The target was a PIN domain-containing protein from Archaea.

Target sequence: MSESRRREWLVIPDTNFLLVPGQFGVDIIDELHRILDVKFKVVVPNVVLDELNIIERKSWRRDLMAVKMAKKLAERFETVKIGRFGERPIDDHILDFAVKNERVIVCTNDKGLKKRLRERGIPVVHLRSKKILELEGMVE

Starting minibinder sequence: FRYIEVFLEFFNDNPEYLDELNDPEGVEGFFPLVQLLIKFKNLTKKEQEQFKNMAEFLQELLIKIKKDHPQFKDEIDEKLKKLEEKKKAYN

The two are predicted to dock like this:
Amino acid sequence: MSESRRREWLVIPDTNFLLVPGQFGVDIIDELHRILDVKFKVVVPNVVLDELNIIERKSWRRDLMAVKMAKKLAERFETVKIGRFGERPIDDHILDFAVKNERVIVCTNDKGLKKRLRERGIPVVHLRSKKILELEGMVE
Amino acid sequence: FRYIEVFLEFFNDNPEYLDELNDPEGVEGFFPLVQLLIKFKNLTKKEQEQFKNMAEFLQELLIKIKKDHPQFKDEIDEKLKKLEEKKKAYN
Repeated sequence: MSESRRREWLVIPDTNFLLVPGQFGVDIIDELHRILDVKFKVVVPNVVLDELNIIERKSWRRDLMAVKMAKKLAERFETVKIGRFGERPIDDHILDFAVKNERVIVCTNDKGLKKRLRERGIPVVHLRSKKILELEGMVE
Repeated sequence: FRYIEVFLEFFNDNPEYLDELNDPEGVEGFFPLVQLLIKFKNLTKKEQEQFKNMAEFLQELLIKIKKDHPQFKDEIDEKLKKLEEKKKAYN
């Protein structure tokens, strides 16, 4: 437990989670620091960036702003390559990465992905009531 | 880094999106972003100046929205008050 708290955890957001600040006005960085009491680094999967670019081409007005804000936010984080976009569903890439690595936390509001992650003992952060982040699982 | 850095940089680089906040269809989504701006803490001196400029613009916008959308009066009045209080804290 003490060693786990001193080692750096990887926090992996899915695509829709990066849209949260622009969509709902939530400071996800501040919220992550509030709910996680371990050392962590947010790292954005390459396939998530690819999906943001696709969503951008389909978006307009307020939705387009949210995507551009998400891309601006993602530029400040380190990127990790976890697969080739289009080869498999993005959720499968995220799950495989989280299973293969120790100390991974996944941020997602997708109930299906959350269920798959929690069945494997992987901690999940999600948005509650469009206002705050909540952690499900043990980060120790 | 802090999310306010991304927020302020975004609107500095893309000022046209402040006009999209005027869109009546987007009024409901507009208030969370104003509330987020109000909630940011520990601003640098530069960020305080950026806040003051954006707050003045948003206050003018909120007054116009209140005239056209009286159903939002109480929420708008709350946001106007909080923006003014925070501006005064940075003088």

Nothing here was measured in an experiment; all structures and effects on binding were predicted by computation.

## Step 1: F1I and R2K

F1I and R2K, in the binder's N-terminal loop, together produced a predicted gain. F1 had rested against target I29, L73, R76 and F77, whereas the smaller isoleucine reached only the last two. K2 gave up the arginine's faint contact with target I29. Nearby, binder Y3 met target M69, and binder V6 and E9 engaged target R76, although binder F11 left target M65. A smaller terminus may have let helix 1 settle better, but neither mutation was tested alone. Both entered the baseline, the best design so far.

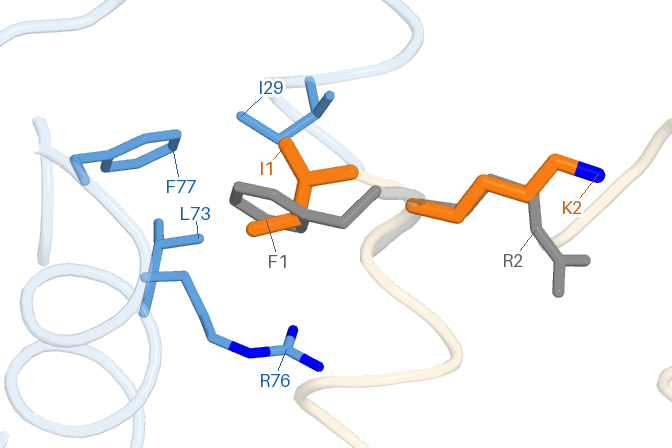
F1I and R2K beside target I29, L73, R76 and F77, with old side chains in gray, new ones in orange and target residues in blue. The close-ups each come from a single predicted structure, whose polar contacts are dashed; some don't hold up in repeat predictions, and the text doesn't count them.

## Step 2: K39N

K39N, in helix 3, brought a predicted gain and was carried forward. The lysine had only grazed target G25 and K131. Asparagine formed a hydrogen bond to the backbone of that glycine, and binder N42 gained one to target D30, while binder Q35 eased away from target G25. A short, neutral amide probably suited this exposed backbone better than a long cation lying near a target lysine.

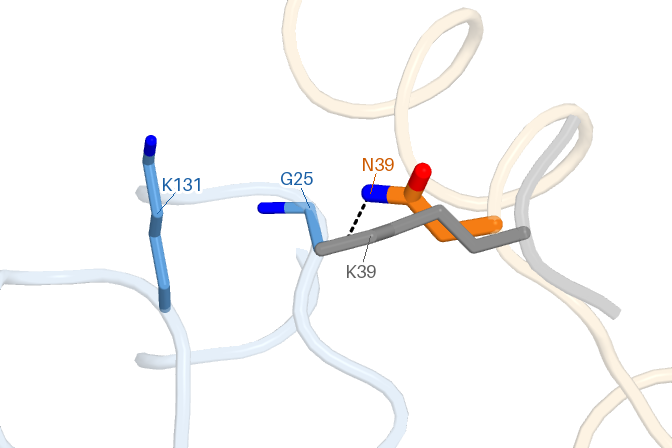
K39N with target G25 and K131.

## Step 3: Q35R and F40Y

Combining Q35R in helix 3 with F40Y in the following loop caused a large predicted loss. R35 acquired a hydrogen bond to the backbone of target F24, and Y40 lay against target D27 as the phenylalanine had. Farther away, binder Y3 lost target P21 and M69, and the contacts of helix 2 shifted. Weaker hydrophobic packing may have outweighed the new bond, though the contacts did not fully explain so large a loss. Neither mutation was kept.

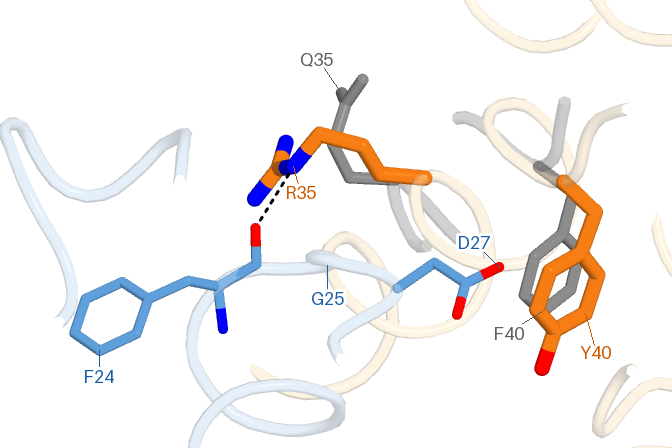
Q35R and F40Y near target F24, G25 and D27.

## Step 4: E28Y and N39L

E28Y and N39L, both in helix 3, led to a large predicted loss and were discarded. In the baseline, E28 formed a salt bridge with target R62, and N39 bonded to the backbone of target G25. The variant could not be placed reliably on the target, so its contacts were unknown. Tyrosine lacks the charge and leucine the amide that those interactions require, so either mutation, or both, could have been responsible.

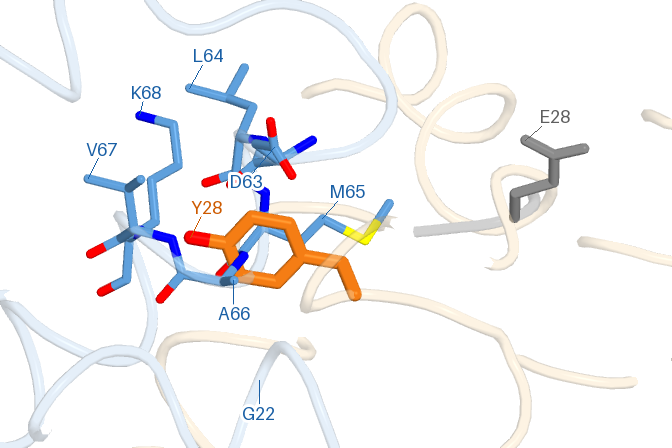
E28Y, with the variant overlaid on the baseline's pose, near target G22 and D63 through K68.

## Step 5: D23Q

D23Q, in the loop between helices 2 and 3, left predicted binding essentially unchanged. Glutamine still lay against target R61 but could not reproduce the aspartate's salt bridge. That ion pair apparently contributed little, as is common where water competes for both charges. The baseline retained D23.

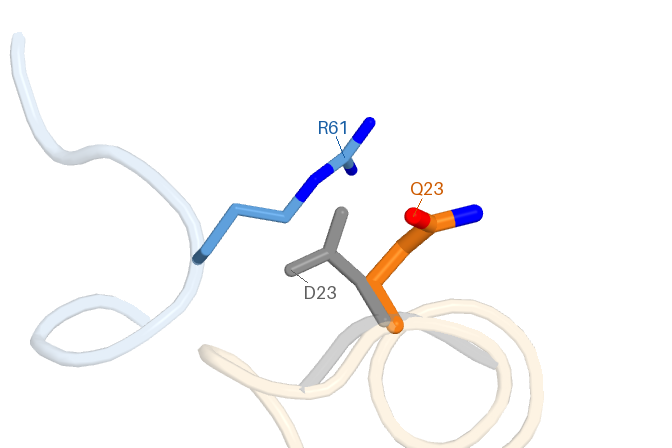
D23Q next to target R61.

## Step 6: Y3M and Y17V

Y3M in helix 1 and Y17V in helix 2 yielded a predicted gain. Methionine kept the tyrosine's contacts with target P21 and L73 and exchanged target M69 for D27 and I29. Valine packed against target M65 and K68, where Y17 had only brushed M65. Binder E9 also reached target K72 and binder E20 bonded to the backbone of target R61, while binder V6 left target R76. Slimmer nonpolar side chains seemed to fit better than the rings, although their separate contributions were unresolved. Both joined the baseline.

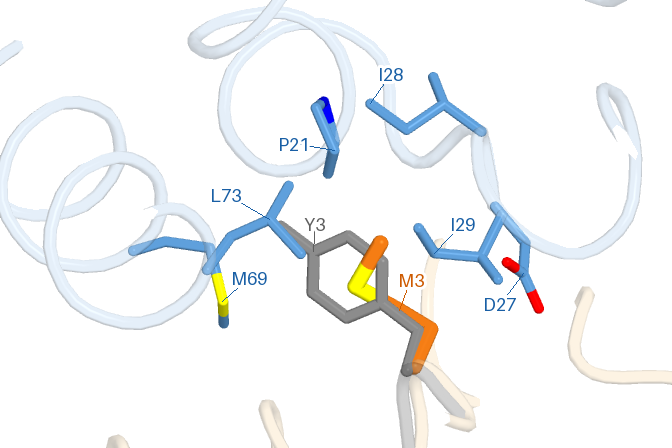
Y3M among target P21, D27, I28, I29, M69 and L73.

## Step 7: E5I

The helix 1 mutation E5I gave neither a predicted gain nor a loss, and was not adopted. The glutamate's salt bridge with target R76 gave way to a glancing contact. Binder E9 also paired with that arginine, which may have made E5 dispensable.

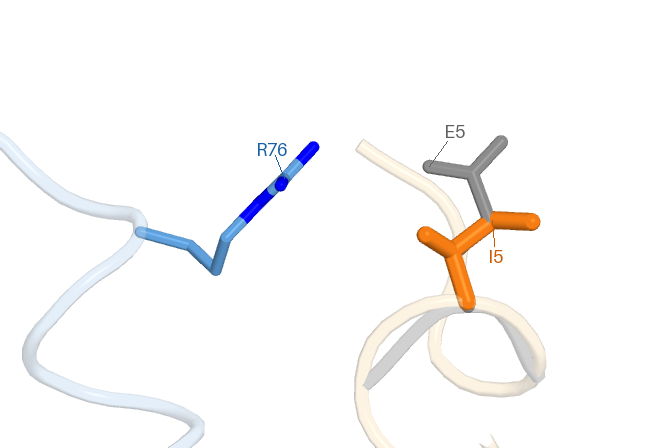
E5I beside target R76.

## Step 8: V17L

With V17L in helix 2, predicted binding stayed level. Leucine added target L64 to the valine's contacts with M65 and K68. However, binder E16 lost its salt bridge to target K68, and binder E20 its hydrogen bond to target R61. The extra packing and the polar losses may have cancelled out, and V17 remained.

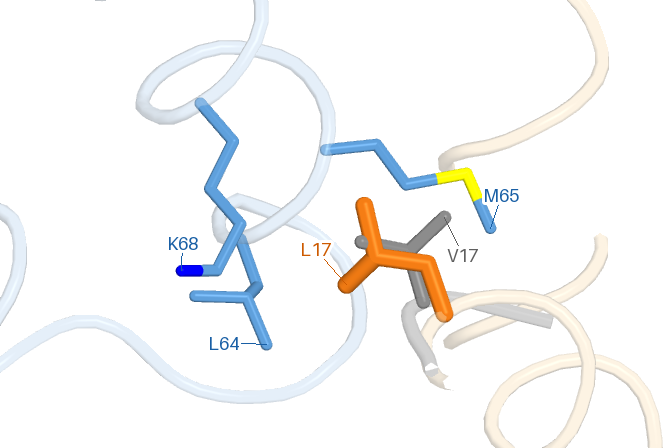
V17L with target L64, M65 and K68.

## Step 9: E20Q and L33F

E20Q in helix 2 and L33F in helix 3 made no appreciable predicted difference. Q20 preserved both the bond to the backbone of target R61 and the contact with target L64, neither of which requires a charge. F33 extended beyond target M65 and M69 to G22 and A66, while binder F11 replaced binder L21 against target M65. The ring appeared to be accommodated without improving the overall fit, and the baseline stood.

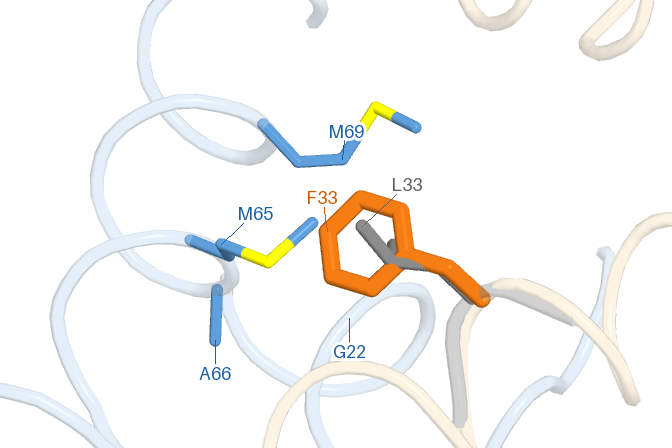
L33F among target G22, M65, A66 and M69.

## Step 10: E9Y

E9Y, in helix 1, was predicted to be neutral and was set aside. The glutamate had touched target K72 and paired with target R76, whereas tyrosine made no consistent contact. Binder F10 and E16 picked up packing against target K72 and K68, respectively, and binder M3 lost target I29. Neighbouring residues may have covered for the missing acid.

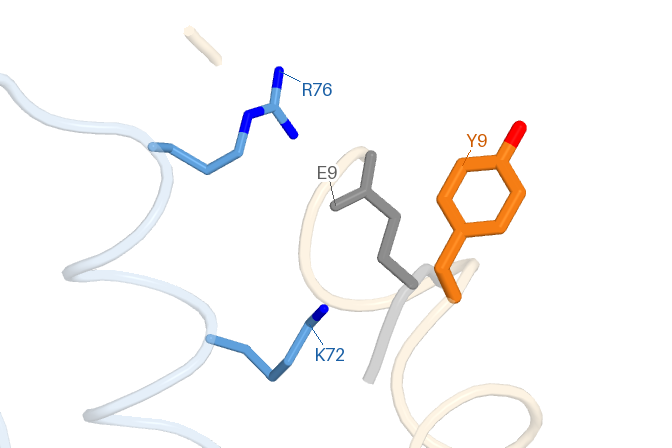
E9Y near target K72 and R76.

## Step 11: E9D and E25R

Pairing E9D in helix 1 with E25R in helix 3 left the prediction about where it was. D9 retained the contacts with target K72 and R76. R25 still lay against target R61, now bringing like charges together, and formed a backbone-to-backbone hydrogen bond with target R62. That bond may have offset the repulsion, or water may have screened the charges. Neither mutation was retained.

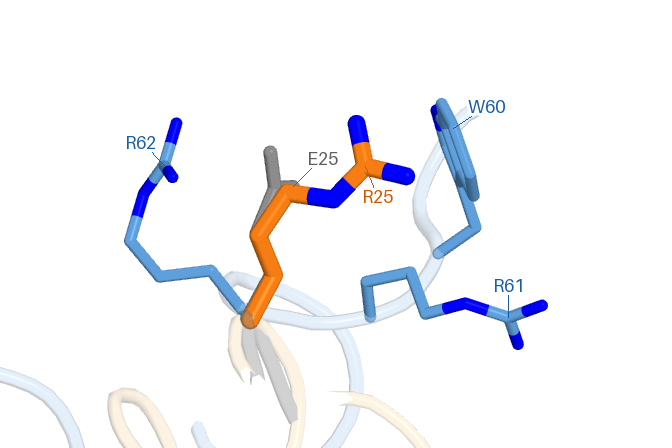
E25R beside target W60, R61 and R62.

## Step 12: F10L and P32V

F10L in helix 1 and P32V in helix 3 produced no clear predicted change. L10 held target K68 and M69 but no longer reached M65. V32 added target G22 to the proline's contacts with target Q23 and F24. Binder M3 and V6 also closed on target M69, suggesting that packing was redistributed without being strengthened. The baseline was unaltered.

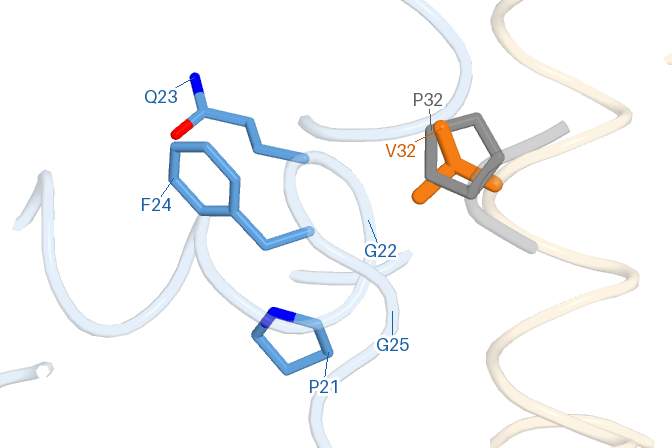
P32V along target P21 through G25.

## Step 13: G26W and L36I

G26W and L36I, both in helix 3, resulted in a predicted loss and were dropped. L36 had spanned target P21, G25, V26 and D27, but the β-branched isoleucine reached only the first two. Tryptophan pressed against target R61, L64 and M65, where glycine had made little contact. Meanwhile, binder F10 and V17 lost target M65, and V17 also lost target K68. Crowding by the indole, the shorter reach of isoleucine, or both may have outweighed new contacts made by binder P32 and Q35.

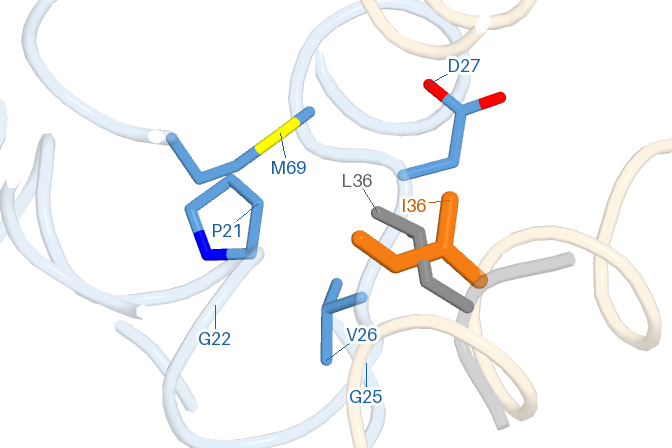
L36I with target P21, G22, G25, V26, D27 and M69.

## Step 14: L21M and G26D

After L21M in helix 2 and G26D in helix 3, predicted binding was much the same. Methionine took over the leucine's contact with target M65, and aspartate added a salt bridge to target R61. Binder E20, however, lost target R61 and L64, and binder F10 lost target M65. The new ion pair seemed to come at the expense of existing contacts, and neither mutation was carried forward.

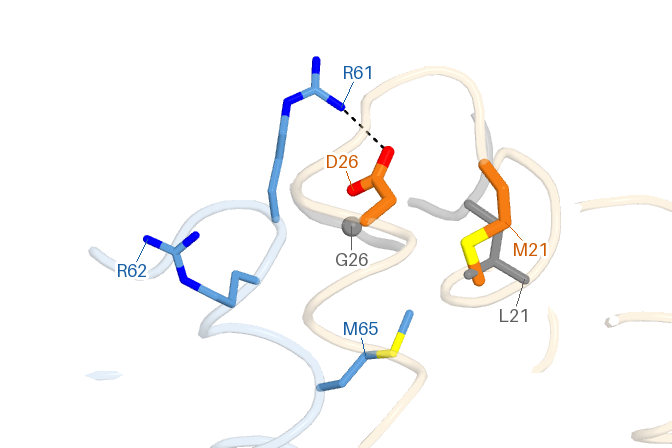
G26D and L21M near target R61, R62 and M65.

## Step 15: I1K and E16L

I1K at the N-terminus and E16L in helix 2 registered no predicted gain or loss. Lysine lay against target R76 and F77 as isoleucine had, presumably through its aliphatic stem. L16 gave up the salt bridge with target K68, while binder V6 regained target R76. The bridge appeared inessential, but the baseline kept I1 and E16.

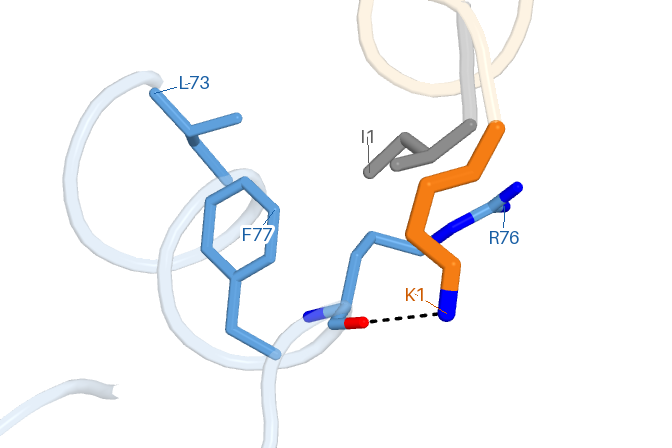
I1K beside target L73, R76 and F77.

## Step 16: E9D

On its own, E9D in helix 1 was neutral in the prediction. Although shorter by one methylene group, aspartate still touched target K72 and paired with target R76, probably because those long side chains could adjust. E9 stayed in the baseline.

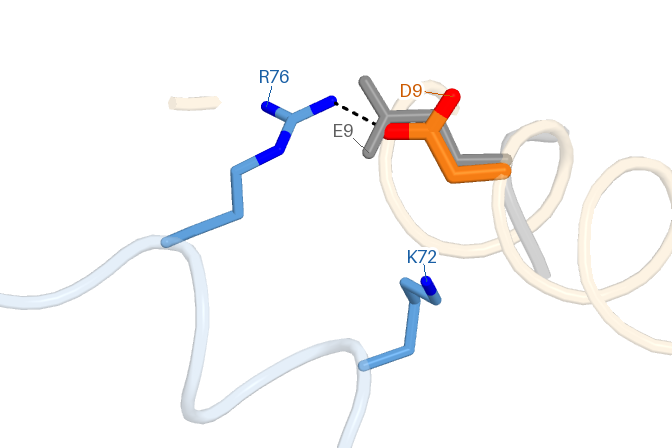
E9D with target K72 and R76.

## Step 17: E16I and D23E

E16I in helix 2 and D23E in the adjoining loop roughly matched the baseline's predicted binding and were not kept. Isoleucine removed the salt bridge to target K68, while E23 formed one with target R61, which D23 only touched in this baseline. Either one bridge replaced the other or, as steps 5 and 15 suggested, neither mattered much.

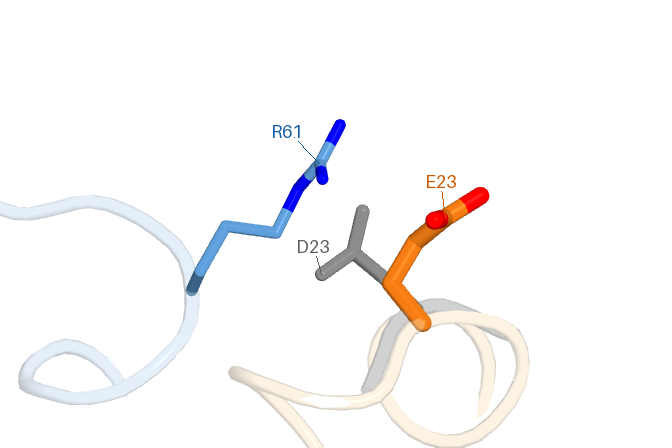
D23E next to target R61.

## Step 18: E20I and N42R

E20I in helix 2 and N42R in the loop after helix 3 had no evident predicted effect. I20 traded the hydrogen bond to the target backbone for packing across target R61, L64 and M65. R42 turned a hydrogen bond with target D30 into a salt bridge, while binder E16 lost its bridge to target K68. The exchanges appeared to balance, and the baseline held.

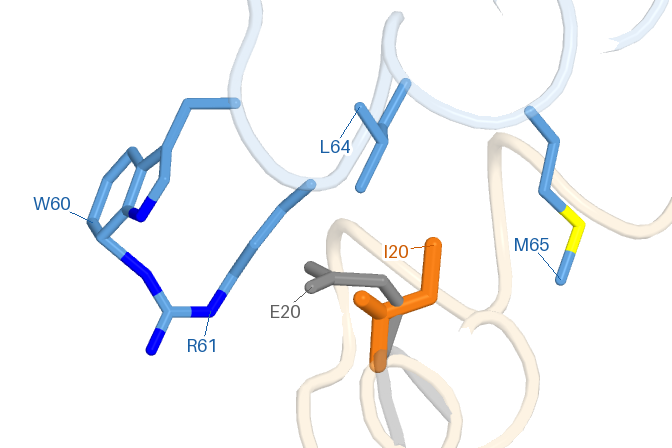
E20I among target W60, R61, L64 and M65.

## Step 19: P32V

P32V alone, in helix 3, left predicted binding about equal to the baseline's and was not adopted. Valine again added target G22 to target Q23 and F24. Binder M3 and E20 gained packing, but binder F10, V17 and L21 all withdrew from target M65. As in step 12, a wider local footprint brought no net benefit.

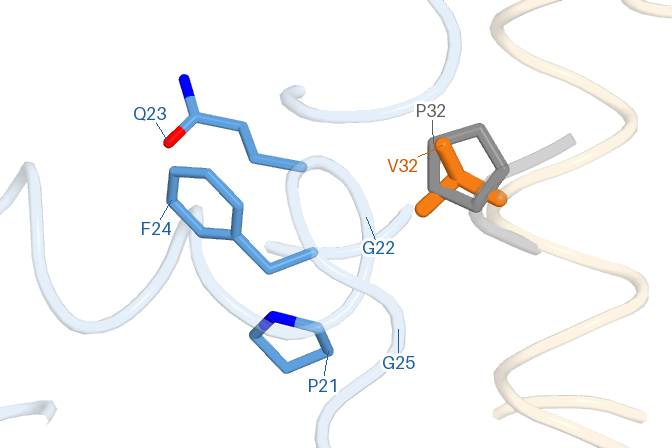
P32V beside target P21, G22, Q23, F24 and G25.

## The resulting design

The best design was the baseline established in step 6, carrying F1I, R2K, Y3M, Y17V and K39N. It showed a large predicted gain over the start, and its interface was modelled with confidence.

Final sequence: IKMIEVFLEFFNDNPEVLDELNDPEGVEGFFPLVQLLINFKNLTKKEQEQFKNMAEFLQELLIKIKKDHPQFKDEIDEKLKKLEEKKKAYN

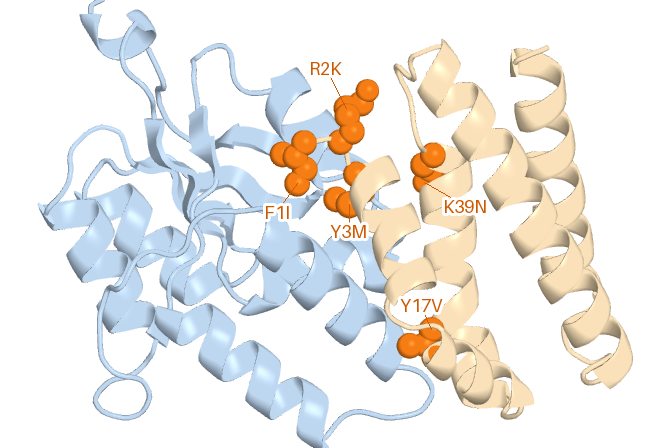
The whole final complex, with the target in pale blue, the binder in pale orange and the side chains that differ from the start as orange spheres.

The predictions favored a binder that covered the target's hydrophobic helical surface with well-fitted nonpolar side chains. Binder I1, M3 and V6 covered the patch around target I29, L73 and F77, while binder F7, F10, V17, L21, F30 and L33 gathered around target M65 and M69. Aliphatic or methionine side chains at positions 1, 3 and 17 were favored over the original aromatics, although each of those gains came from a pair of mutations. Along the target's G25–D27 loop, the preferred arrangement was leucine at binder position 36 and, most clearly, asparagine at 39 to bond with the backbone.

Acidic binder residues faced target R61, R62, K68, K72 and R76. Those at positions 5, 9, 16, 20, 23 and 25 could each be replaced with little predicted effect, and added salt bridges were no guarantee of a gain. The combinations to avoid all involved helix 3: removing the acid at 28 together with the amide at 39, placing arginine at 35 with tyrosine at 40, and placing tryptophan at 26 with isoleucine at 36.